The target is a Nudix hydrolase domain-containing protein from a Planctomycetota bacterium, and the sequence used may be just one domain of it. The site combines a stretch of loop and strand with neighbouring strands and helices, including the end of the chain. The binder is a nanobody of 125 residues, numbered sequentially rather than by an antibody scheme. All structures and outcomes here are computed, and none has been checked by experiment.

Target sequence: MNAYKDPAGFGELGLRHEVNVFVFRVADDGIEYLLLQPNPQHDGVWRPVVHPVHLNEDLDHAALRGVREETGISRPFDLIRAEAAPLQEVGDLQLVGWPFAFQVRNPQCAIQDDGQFADIVWQRFDDALQIVTNELHRQNLLQLHLKLVA

Starting nanobody: DVQLVESGGGLVQPGGSLRLSCAASGRTFSDSVMGWFRQAPGKEREFVVAINRFGNTEDAVSLEGRFTISRDNAKNTVYLQINSLRPEDTAVYYCASGKRVVLPLVIKEEQVAYWGQGTLVTVSS

Modelled complex:
């Protein structure tokens, strides 16, 4: 397991790192992804678990922390990182989205979001790709899905 | 590099049990998917069971749950418990280390990075 750390992160003005964690379960007819809709005062756009990577934080640790904080789930069946981390320009900033797939141990697990989200759904890949509109998240979903079904 | 050394093979009677061990050396043991394959006389080598870094396991469905894998990261060792042994379980059993394969949790033979030398299990009628 190789955790990516940006040893030059302090010298790269305008660069931010986040994890994009697609929590998934294996259902009877395939893979379903957990999608989260923030409350309307935050735009209401469907997304995976998205969390900033803290200074000197291991990427796996950030992914696990993000899932715990947004869903209450602490221990995965497995945690998978894809090879590429796409970069997106957001205003004057560059954002790196580190792609993770987090498999739940129990497909029927309860999601404990403490009221953070207006809605939470499990969706098959095709449907998930339709409702996730952020291009960086879409790239990461596709990359991870292809890895999971290879 | 990783070296895998199996032990625990031998002659057993039908209905008996056997525990195989695979001692691993090398830096990457705790990050690897570990597993067991077997090769019966005249047959192709086949997947038996795997365990990932989080301790979760997957076995070949045809083995009816008679094969249980475990790992002890402190000892860098993987175990295979074989219960209710049958003559058709006679095979050379290989420990393997490979890339993560998430669905299903299976090490494909072409993705095995390191093989053990194998240990023979003979189930006599």
């Amino acid at each position: 397991m190789n955790a990516y750390k940006d040893p030059a992160g302090f010298g790269e003005l305008g660069l931010r790192h986040e994890v994009n964690v697609f929590v998934f379960r294996v259902a009877d007819d395939g893979i379903e992804y957990l999608l989260l809709q923030p409350n309307p005062q935050h735009d209401g756009v469907w997304r995976p678990v998205v969390h900033p990577v803290h200074l000197n934080e291991d990427l796996d640790h950030a992914a696990l922390r993000g899932v715990r904080e947004e869903t209450g789930i602490s221990r995965p069946f497995d945690l998978i990182r894809a090879e590429a981390a796409p970069l997106q320009e957001v205003g004057d900033l560059q954002l790196v989205g580190w792609p993770f797939a987090f498999q739940v141990r129990n497909p029927q697990c309860a999601i404990q979001d403490d009221g953070q989200f207006a809605d939470i759904v499990w969706q098959r890949f095709d449907d998930a790709l339709q409702i996730v509109t952020n291009e960086l998240h879409r790239q990461n979903l596709l990359q991870l899905h292809l890895k999971l079904v290879a | 590099d990783v070296q895998l050394v199996e032990s625990g093979g031998g002659l057993v009677q039908p209905g008996g049990s056997l525990r195989l061990s695979c001692a691993a050396s090398g830096r990457t043991f705790s990050d690897s998917v570990m597993g067991w394959f077997r090769q019966a006389p005249g047959k192709e080598r086949e997947f038996v069971v795997a365990i990932n870094r989080f301790g979760n396991t997957e076995d070949a469905v045809s083995l009816e749950g008679r094969f249980t894998i475990s790992r002890d990261n402190a000892k860098n060792t993987v175990y295979l418990q074989i219960n209710s042994l049958r003559p058709e379980d006679t095979a050379v059993y290989y420990c393997a280390s490979g890339k993560r394969v998430v669905l299903p949790l299976v090490i494909k033979e072409e993705q095995v990075a390191y093989w053990g030398q194998g240990t023979l299990v003979t189930v006599s009628s």

Each round edits the parent sequence, meaning the best design so far, and is judged against it. Edited residues always belong to the nanobody.

Round 1. Ser32, in CDR1, has no consistent contact with the target. What does Ser32Asn do to binding?

Prediction: The variant is expected to bind much more weakly, and it cannot be placed on the target with confidence. Contacts do not explain this, though the larger side chain may disturb the nanobody's own loops. The edit is dropped.

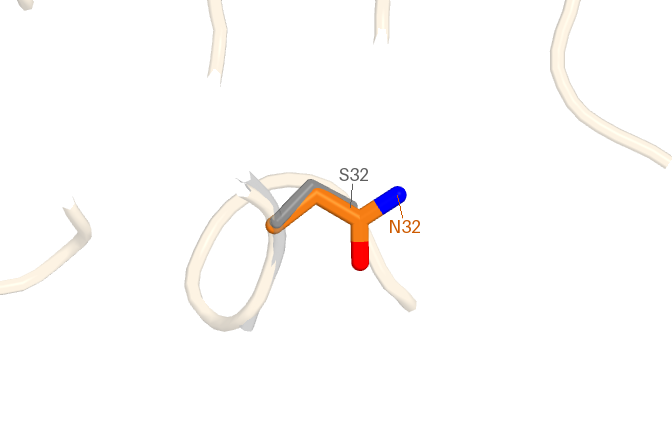
Ser32Asn is overlaid on the parent's pose with the old side chain gray and the new one orange, and no target residue (blue in these close-ups) is near enough to draw. These views use one predicted model apiece and draw its polar contacts as dashes; the discussion ignores those that don't recur across predictions.

Round 2. In CDR2, Asn52 hydrogen-bonds to the backbone of target Phe77, while Phe54 rests against target Pro76, Asp78 and Leu79. In CDR3, Leu103 lies against target Phe24 and Ile31, and the nanobody's Asp31 has no regular partner. How does Asp31Ser + Asn52His + Phe54Lys + Leu103Ile fare?

Prediction: The combination is predicted to weaken binding greatly, leaving no reliable pose. Trading an aromatic ring for a charged chain could cost packing, and histidine may not reproduce the asparagine's hydrogen bond, but no edit can be blamed individually. The parent stays.

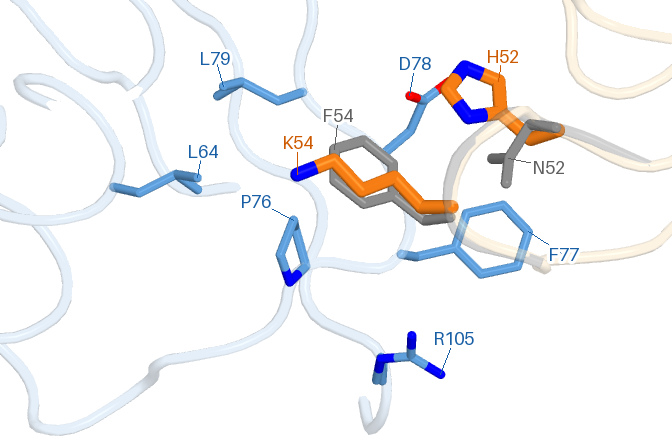
Phe54Lys and Asn52His are overlaid on the parent's pose near target Pro76, Phe77, Asp78 and Leu79.

Round 3. Asn56, in CDR2, lies against target Phe77 and hydrogen-bonds both to that residue's backbone and to target Arg105. What follows from Asn56Leu?

Prediction: This edit is predicted to be very harmful and is discarded. No dependable binding mode emerges. Leucine is close to asparagine in size but its side chain cannot form hydrogen bonds, which suggests that nonpolar contact with target Phe77 is not enough here.

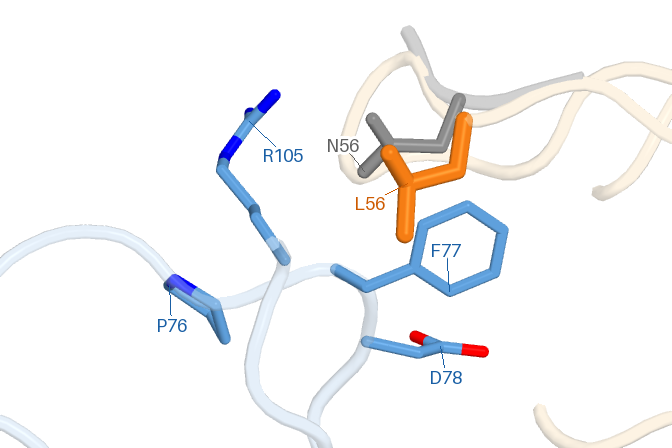
Asn56Leu is overlaid on the parent's pose beside target Pro76, Phe77, Asp78 and Arg105.

Round 4. Val102, in CDR3, only grazes target Leu148. What is the effect of Val102Leu?

Prediction: Binding is predicted to weaken, and the pose becomes uncertain. Both residues are hydrophobic, so shape is the likelier issue: valine branches right next to the backbone, which restricts a loop's conformations, whereas leucine branches farther out. Valine remains.

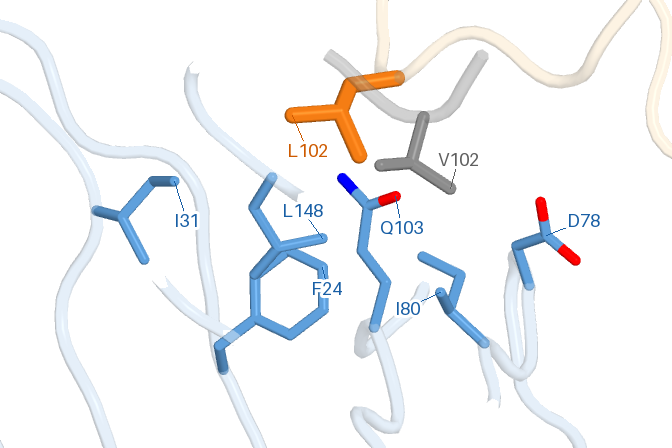
Val102Leu is shown with target Phe24, Ile31, Ile80, Gln103 and Leu148.

Round 5. The nanobody's Leu105, in CDR3, presses against target Phe77. How does Leu105Lys compare?

Prediction: The lysine variant is predicted to bind far more weakly, with no trustworthy placement, and is set aside. A flexible, charged side chain probably covers the aromatic ring less well than a compact hydrophobic one.

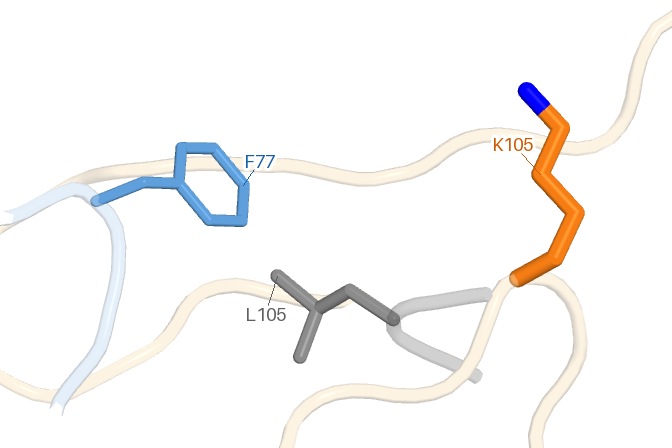
Leu105Lys is overlaid on the parent's pose next to target Phe77.

Round 6. Asn56 bridges target Phe77 and Arg105 through its amide. What happens with Asn56Tyr?

Prediction: A large loss of binding is predicted, and the complex has no convincing arrangement. Tyrosine can hydrogen-bond, but its hydroxyl sits at the far end of a ring, probably out of position for the partners asparagine reaches. The parent is unchanged.

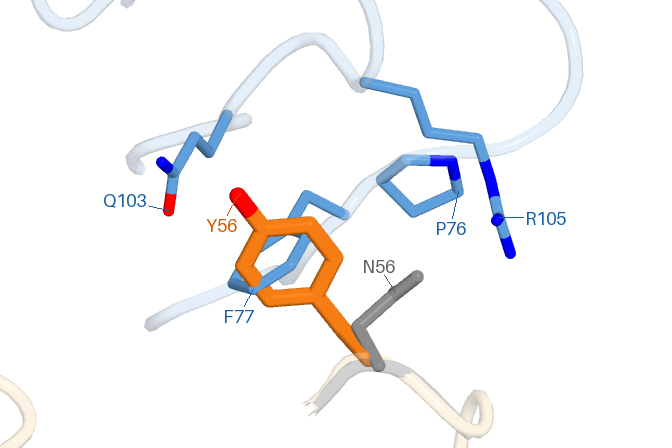
Asn56Tyr is overlaid on the parent's pose among target Pro76, Phe77, Gln103 and Arg105.

Round 7. Histidine is smaller than tyrosine and can both donate and accept hydrogen bonds. With target Phe77 and Arg105 as the existing partners, what does Asn56His do?

Prediction: It too is predicted to be very harmful, with no reliable pose, so asparagine stays. Taken together, the leucine, tyrosine and histidine results suggest that this position needs both the small size and the particular hydrogen-bond geometry of the amide.

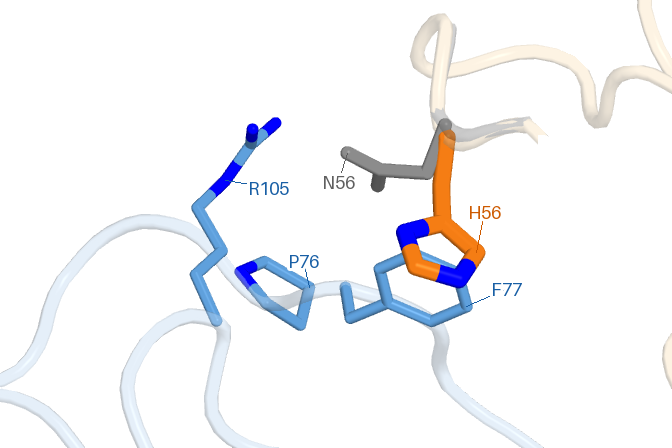
Asn56His is overlaid on the parent's pose beside target Pro76, Phe77 and Arg105.

Round 8. Next to Asn56 and its bonds to target Phe77 and Arg105, Thr57 just brushes the same Phe77. The nanobody's Asp31 has no lasting contact. What comes of Asp31Met + Asn56Trp + Thr57Met?

Prediction: The set is predicted to weaken binding severely and is not kept. Its placement is uncertain. Bulky tryptophan fits the pattern at position 56, although the methionines may contribute as well.

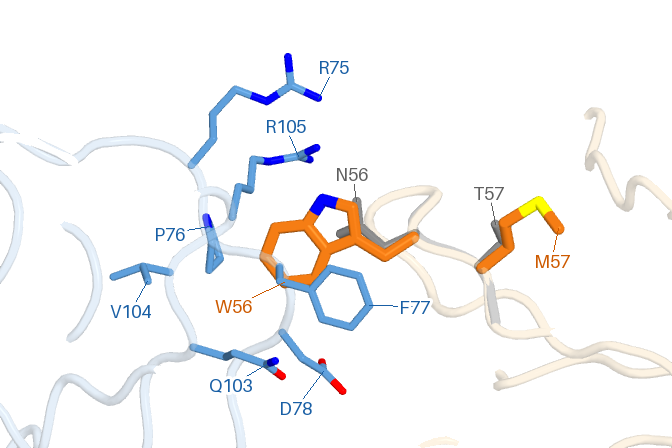
Asn56Trp and Thr57Met are overlaid on the parent's pose near target Arg75, Pro76, Phe77 and Arg105.

Round 9. In CDR3, Gly98, Pro104 and Gln111 make no consistent target contact, and Val102 lightly touches target Leu148. How does Gly98Ala + Val102Ile + Pro104Asn + Gln111Lys fare?

Prediction: This design is predicted to bind more tightly and becomes the parent sequence. Lys111 hydrogen-bonds to the backbone of target Ala150, Ile102 grazes target Gln103, and Ala98 and Asn104 have no regular partners. Among unedited nanobody residues, Val101 now lies against target Ile80, and Leu103 gains a backbone hydrogen bond to target Gln103. Since glycine and proline strongly influence backbone shape, CDR3 may be seated differently, but the credit belongs to the set as a whole.

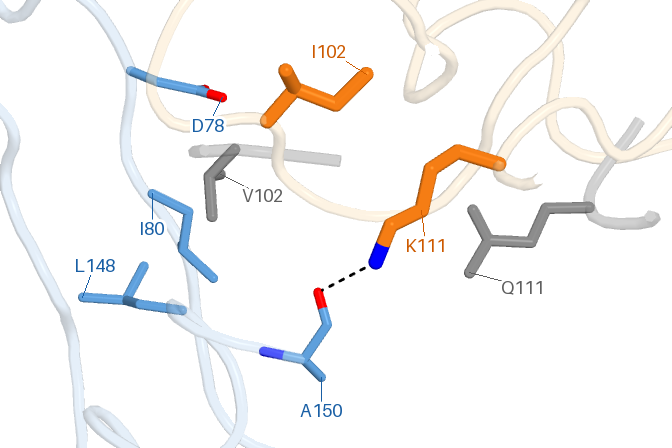
Val102Ile and Gln111Lys are shown with target Asp78, Ile80, Leu148 and Ala150.

Round 10. In the current parent, Phe54 covers target Pro76, Asp78 and Leu79, and Leu105 meets target Phe77. Leu103 nestles against target Phe24, Ile31 and Leu148 while its backbone bonds to target Gln103. What does Phe54Tyr + Leu103His + Leu105Ile do?

Prediction: Much weaker binding is predicted, without a dependable pose, and all three edits are discarded. Polar histidine in a hydrophobic patch is a plausible cause, but the added hydroxyl at 54 and the altered branching at 105 cannot be cleared.

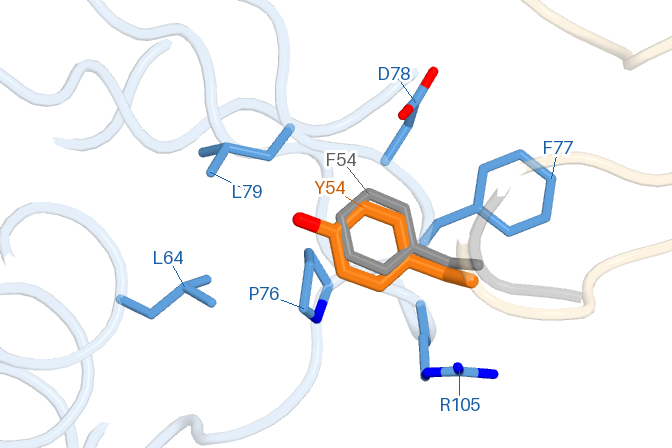
Phe54Tyr is shown with target Pro76, Phe77, Asp78 and Leu79.

Round 11. Arg53, in CDR2, forms salt bridges with target Asp60 and Asp78 and hydrogen-bonds to the backbone of target Leu79. Phe54 and Leu103 make the contacts just described, and Lys111 bonds to target Ala150. What is the result of Arg53Tyr + Phe54Asp + Leu103Ser + Lys111Asn?

Prediction: These edits are predicted to be very harmful, and no credible complex is found. They remove a positive charge beside the target's aspartates, add a negative one nearby and give up large hydrophobic side chains. Any of these could be responsible, and the parent stands.

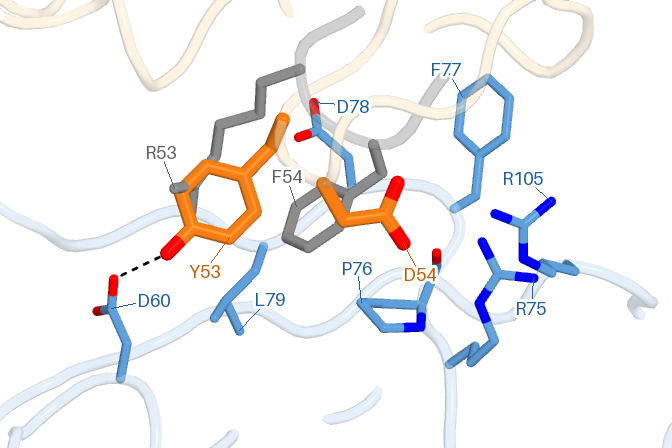
Arg53Tyr and Phe54Asp are shown with target Asp60, Pro76, Asp78 and Leu79.

Round 12. Ala113, near the end of CDR3, has no consistent contact with the target. What does Ala113Asp do?

Prediction: The edit is predicted to strengthen binding greatly and is carried forward. Asp113 has no regular target partner either. Elsewhere, the nanobody's Phe54 gains a backbone hydrogen bond to target Arg75 and Ile102 settles against target Leu148, while Val101 loses its packing with target Ile80. The benefit seems indirect, perhaps through the way CDR3 is held, but the contacts do not reveal a mechanism.

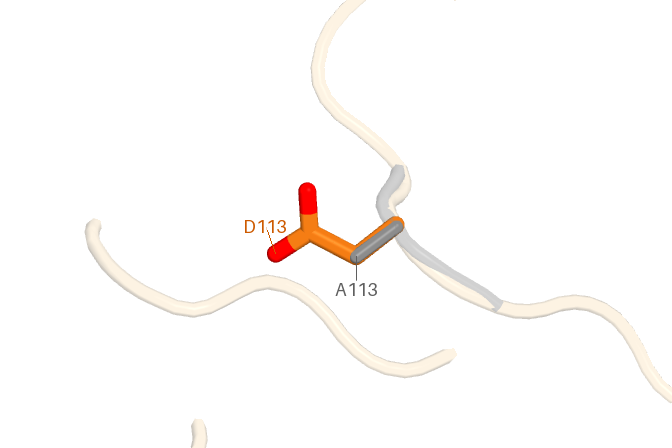
Ala113Asp is shown with the earlier binder overlaid on the variant's pose, and no target residue is near enough to draw.

Round 13. Arg53 now pairs with target Asp60 and bonds to the backbone of target Leu79. Ile102 sits against target Ile80 and Leu148, and Glu58 has no lasting contact. How does Arg53Asn + Glu58Asp + Ile102Met compare?

Prediction: The variant is predicted to bind far more weakly and is dropped. Its pose shifts, with Asn53 only skimming target Asp78 and Leu79 and Asp58 still unengaged. Met102 lies against target Val26 and Leu148 and makes a backbone hydrogen bond to target Gln103. However, the nanobody's Leu103 leaves target Phe24 and Ile31, and Phe54 loses its bond to target Arg75. The missing salt bridge and displacement by the longer methionine are both possible causes.

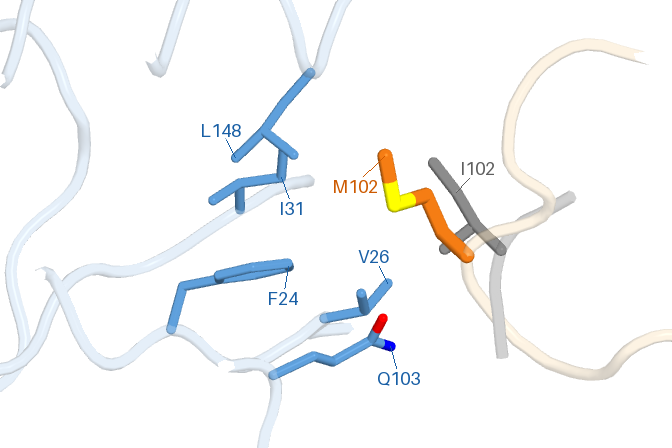
Ile102Met is shown with target Phe24, Val26, Ile31, Gln103 and Leu148, with the earlier binder overlaid on the variant's pose.

Round 14. Lys99 and Arg100, in CDR3, have no regular target partners, while Ile102 touches target Ile80 and Leu148. What follows from Lys99Arg + Arg100Asn + Ile102Val?

Prediction: Tighter binding is predicted, making this the new parent sequence. Val102 keeps the same partners as isoleucine, and neither Arg99 nor Asn100 makes a consistent contact. The contacts therefore leave the gain unexplained, and it cannot be assigned to one edit.

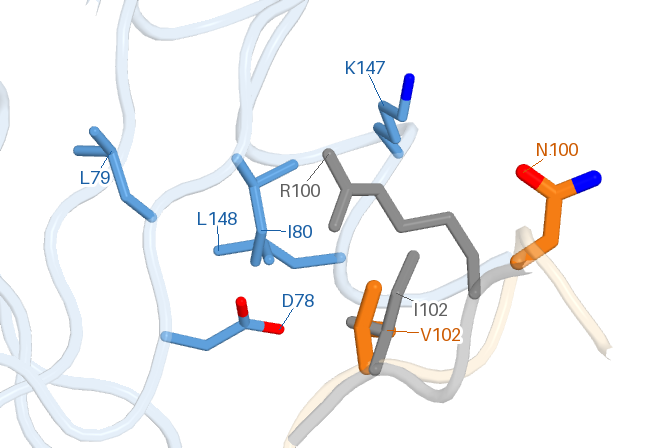
Ile102Val and Arg100Asn are shown with target Asp78, Leu79, Ile80, Lys147 and Leu148.

Round 15. The nanobody's Leu105 still lies against target Phe77. What does Leu105Asn do?

Prediction: It is predicted to weaken binding sharply, so leucine stays. Asn105 makes only a glancing contact with the ring. Together with the lysine result, this suggests that the position needs a hydrophobic surface, which neither a charged chain nor a neutral amide supplies well.

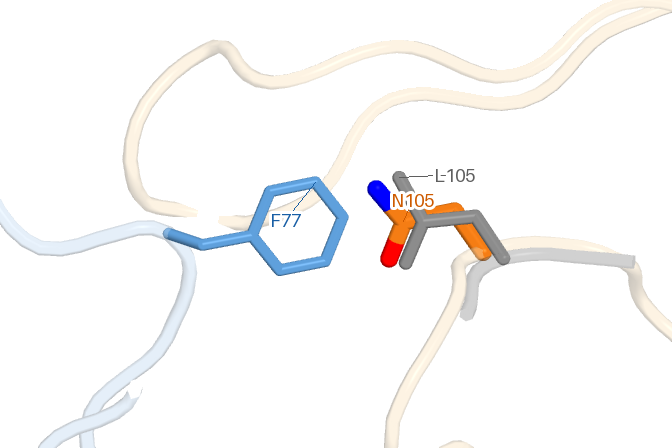
Leu105Asn is shown beside target Phe77.

The best design overall comes from round 14. It is predicted to bind far more tightly than the starting nanobody, with a confidently modelled interface. It carries Gly98Ala + Lys99Arg + Arg100Asn + Pro104Asn + Gln111Lys + Ala113Asp, and position 102 is back to valine.

Final nanobody: DVQLVESGGGLVQPGGSLRLSCAASGRTFSDSVMGWFRQAPGKEREFVVAINRFGNTEDAVSLEGRFTISRDNAKNTVYLQINSLRPEDTAVYYCASARNVVLNLVIKEEKVDYWGQGTLVTVSS

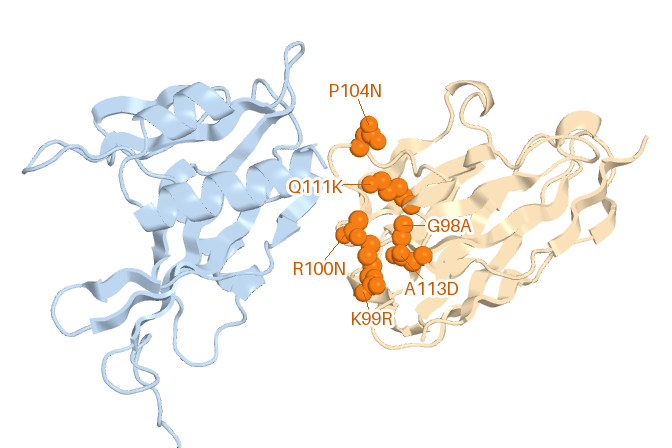
The whole final complex is shown with the target pale blue, the binder pale orange and the side chains that differ from the start as orange spheres.

For this target, the predictions favor a CDR2 that matches the stretch from target Arg75 to Leu79. Asn52 bonds to the backbone of target Phe77, Arg53 offers a positive charge to target Asp60 and a hydrogen bond to target Leu79, and aromatic Phe54 covers target Pro76, Asp78 and Leu79. These positions were edited only in combinations, so their individual requirements are less certain. The clearest case is Asn56, whose small amide links the backbone of target Pro76 and Phe77 with target Arg105.

In CDR3, the predictions favor hydrophobic side chains of particular shapes: valine or isoleucine at 102 against target Ile80 and Leu148, leucine at 103 against target Phe24, Ile31 and Leu148, and leucine at 105 against target Phe77. They also favor aspartate at 113 and, like the other retained edits, it makes no consistent target contact in the final model. They argue against asparagine at 32, rings or leucine at 56, leucine at 102, and charged or polar replacements at 105.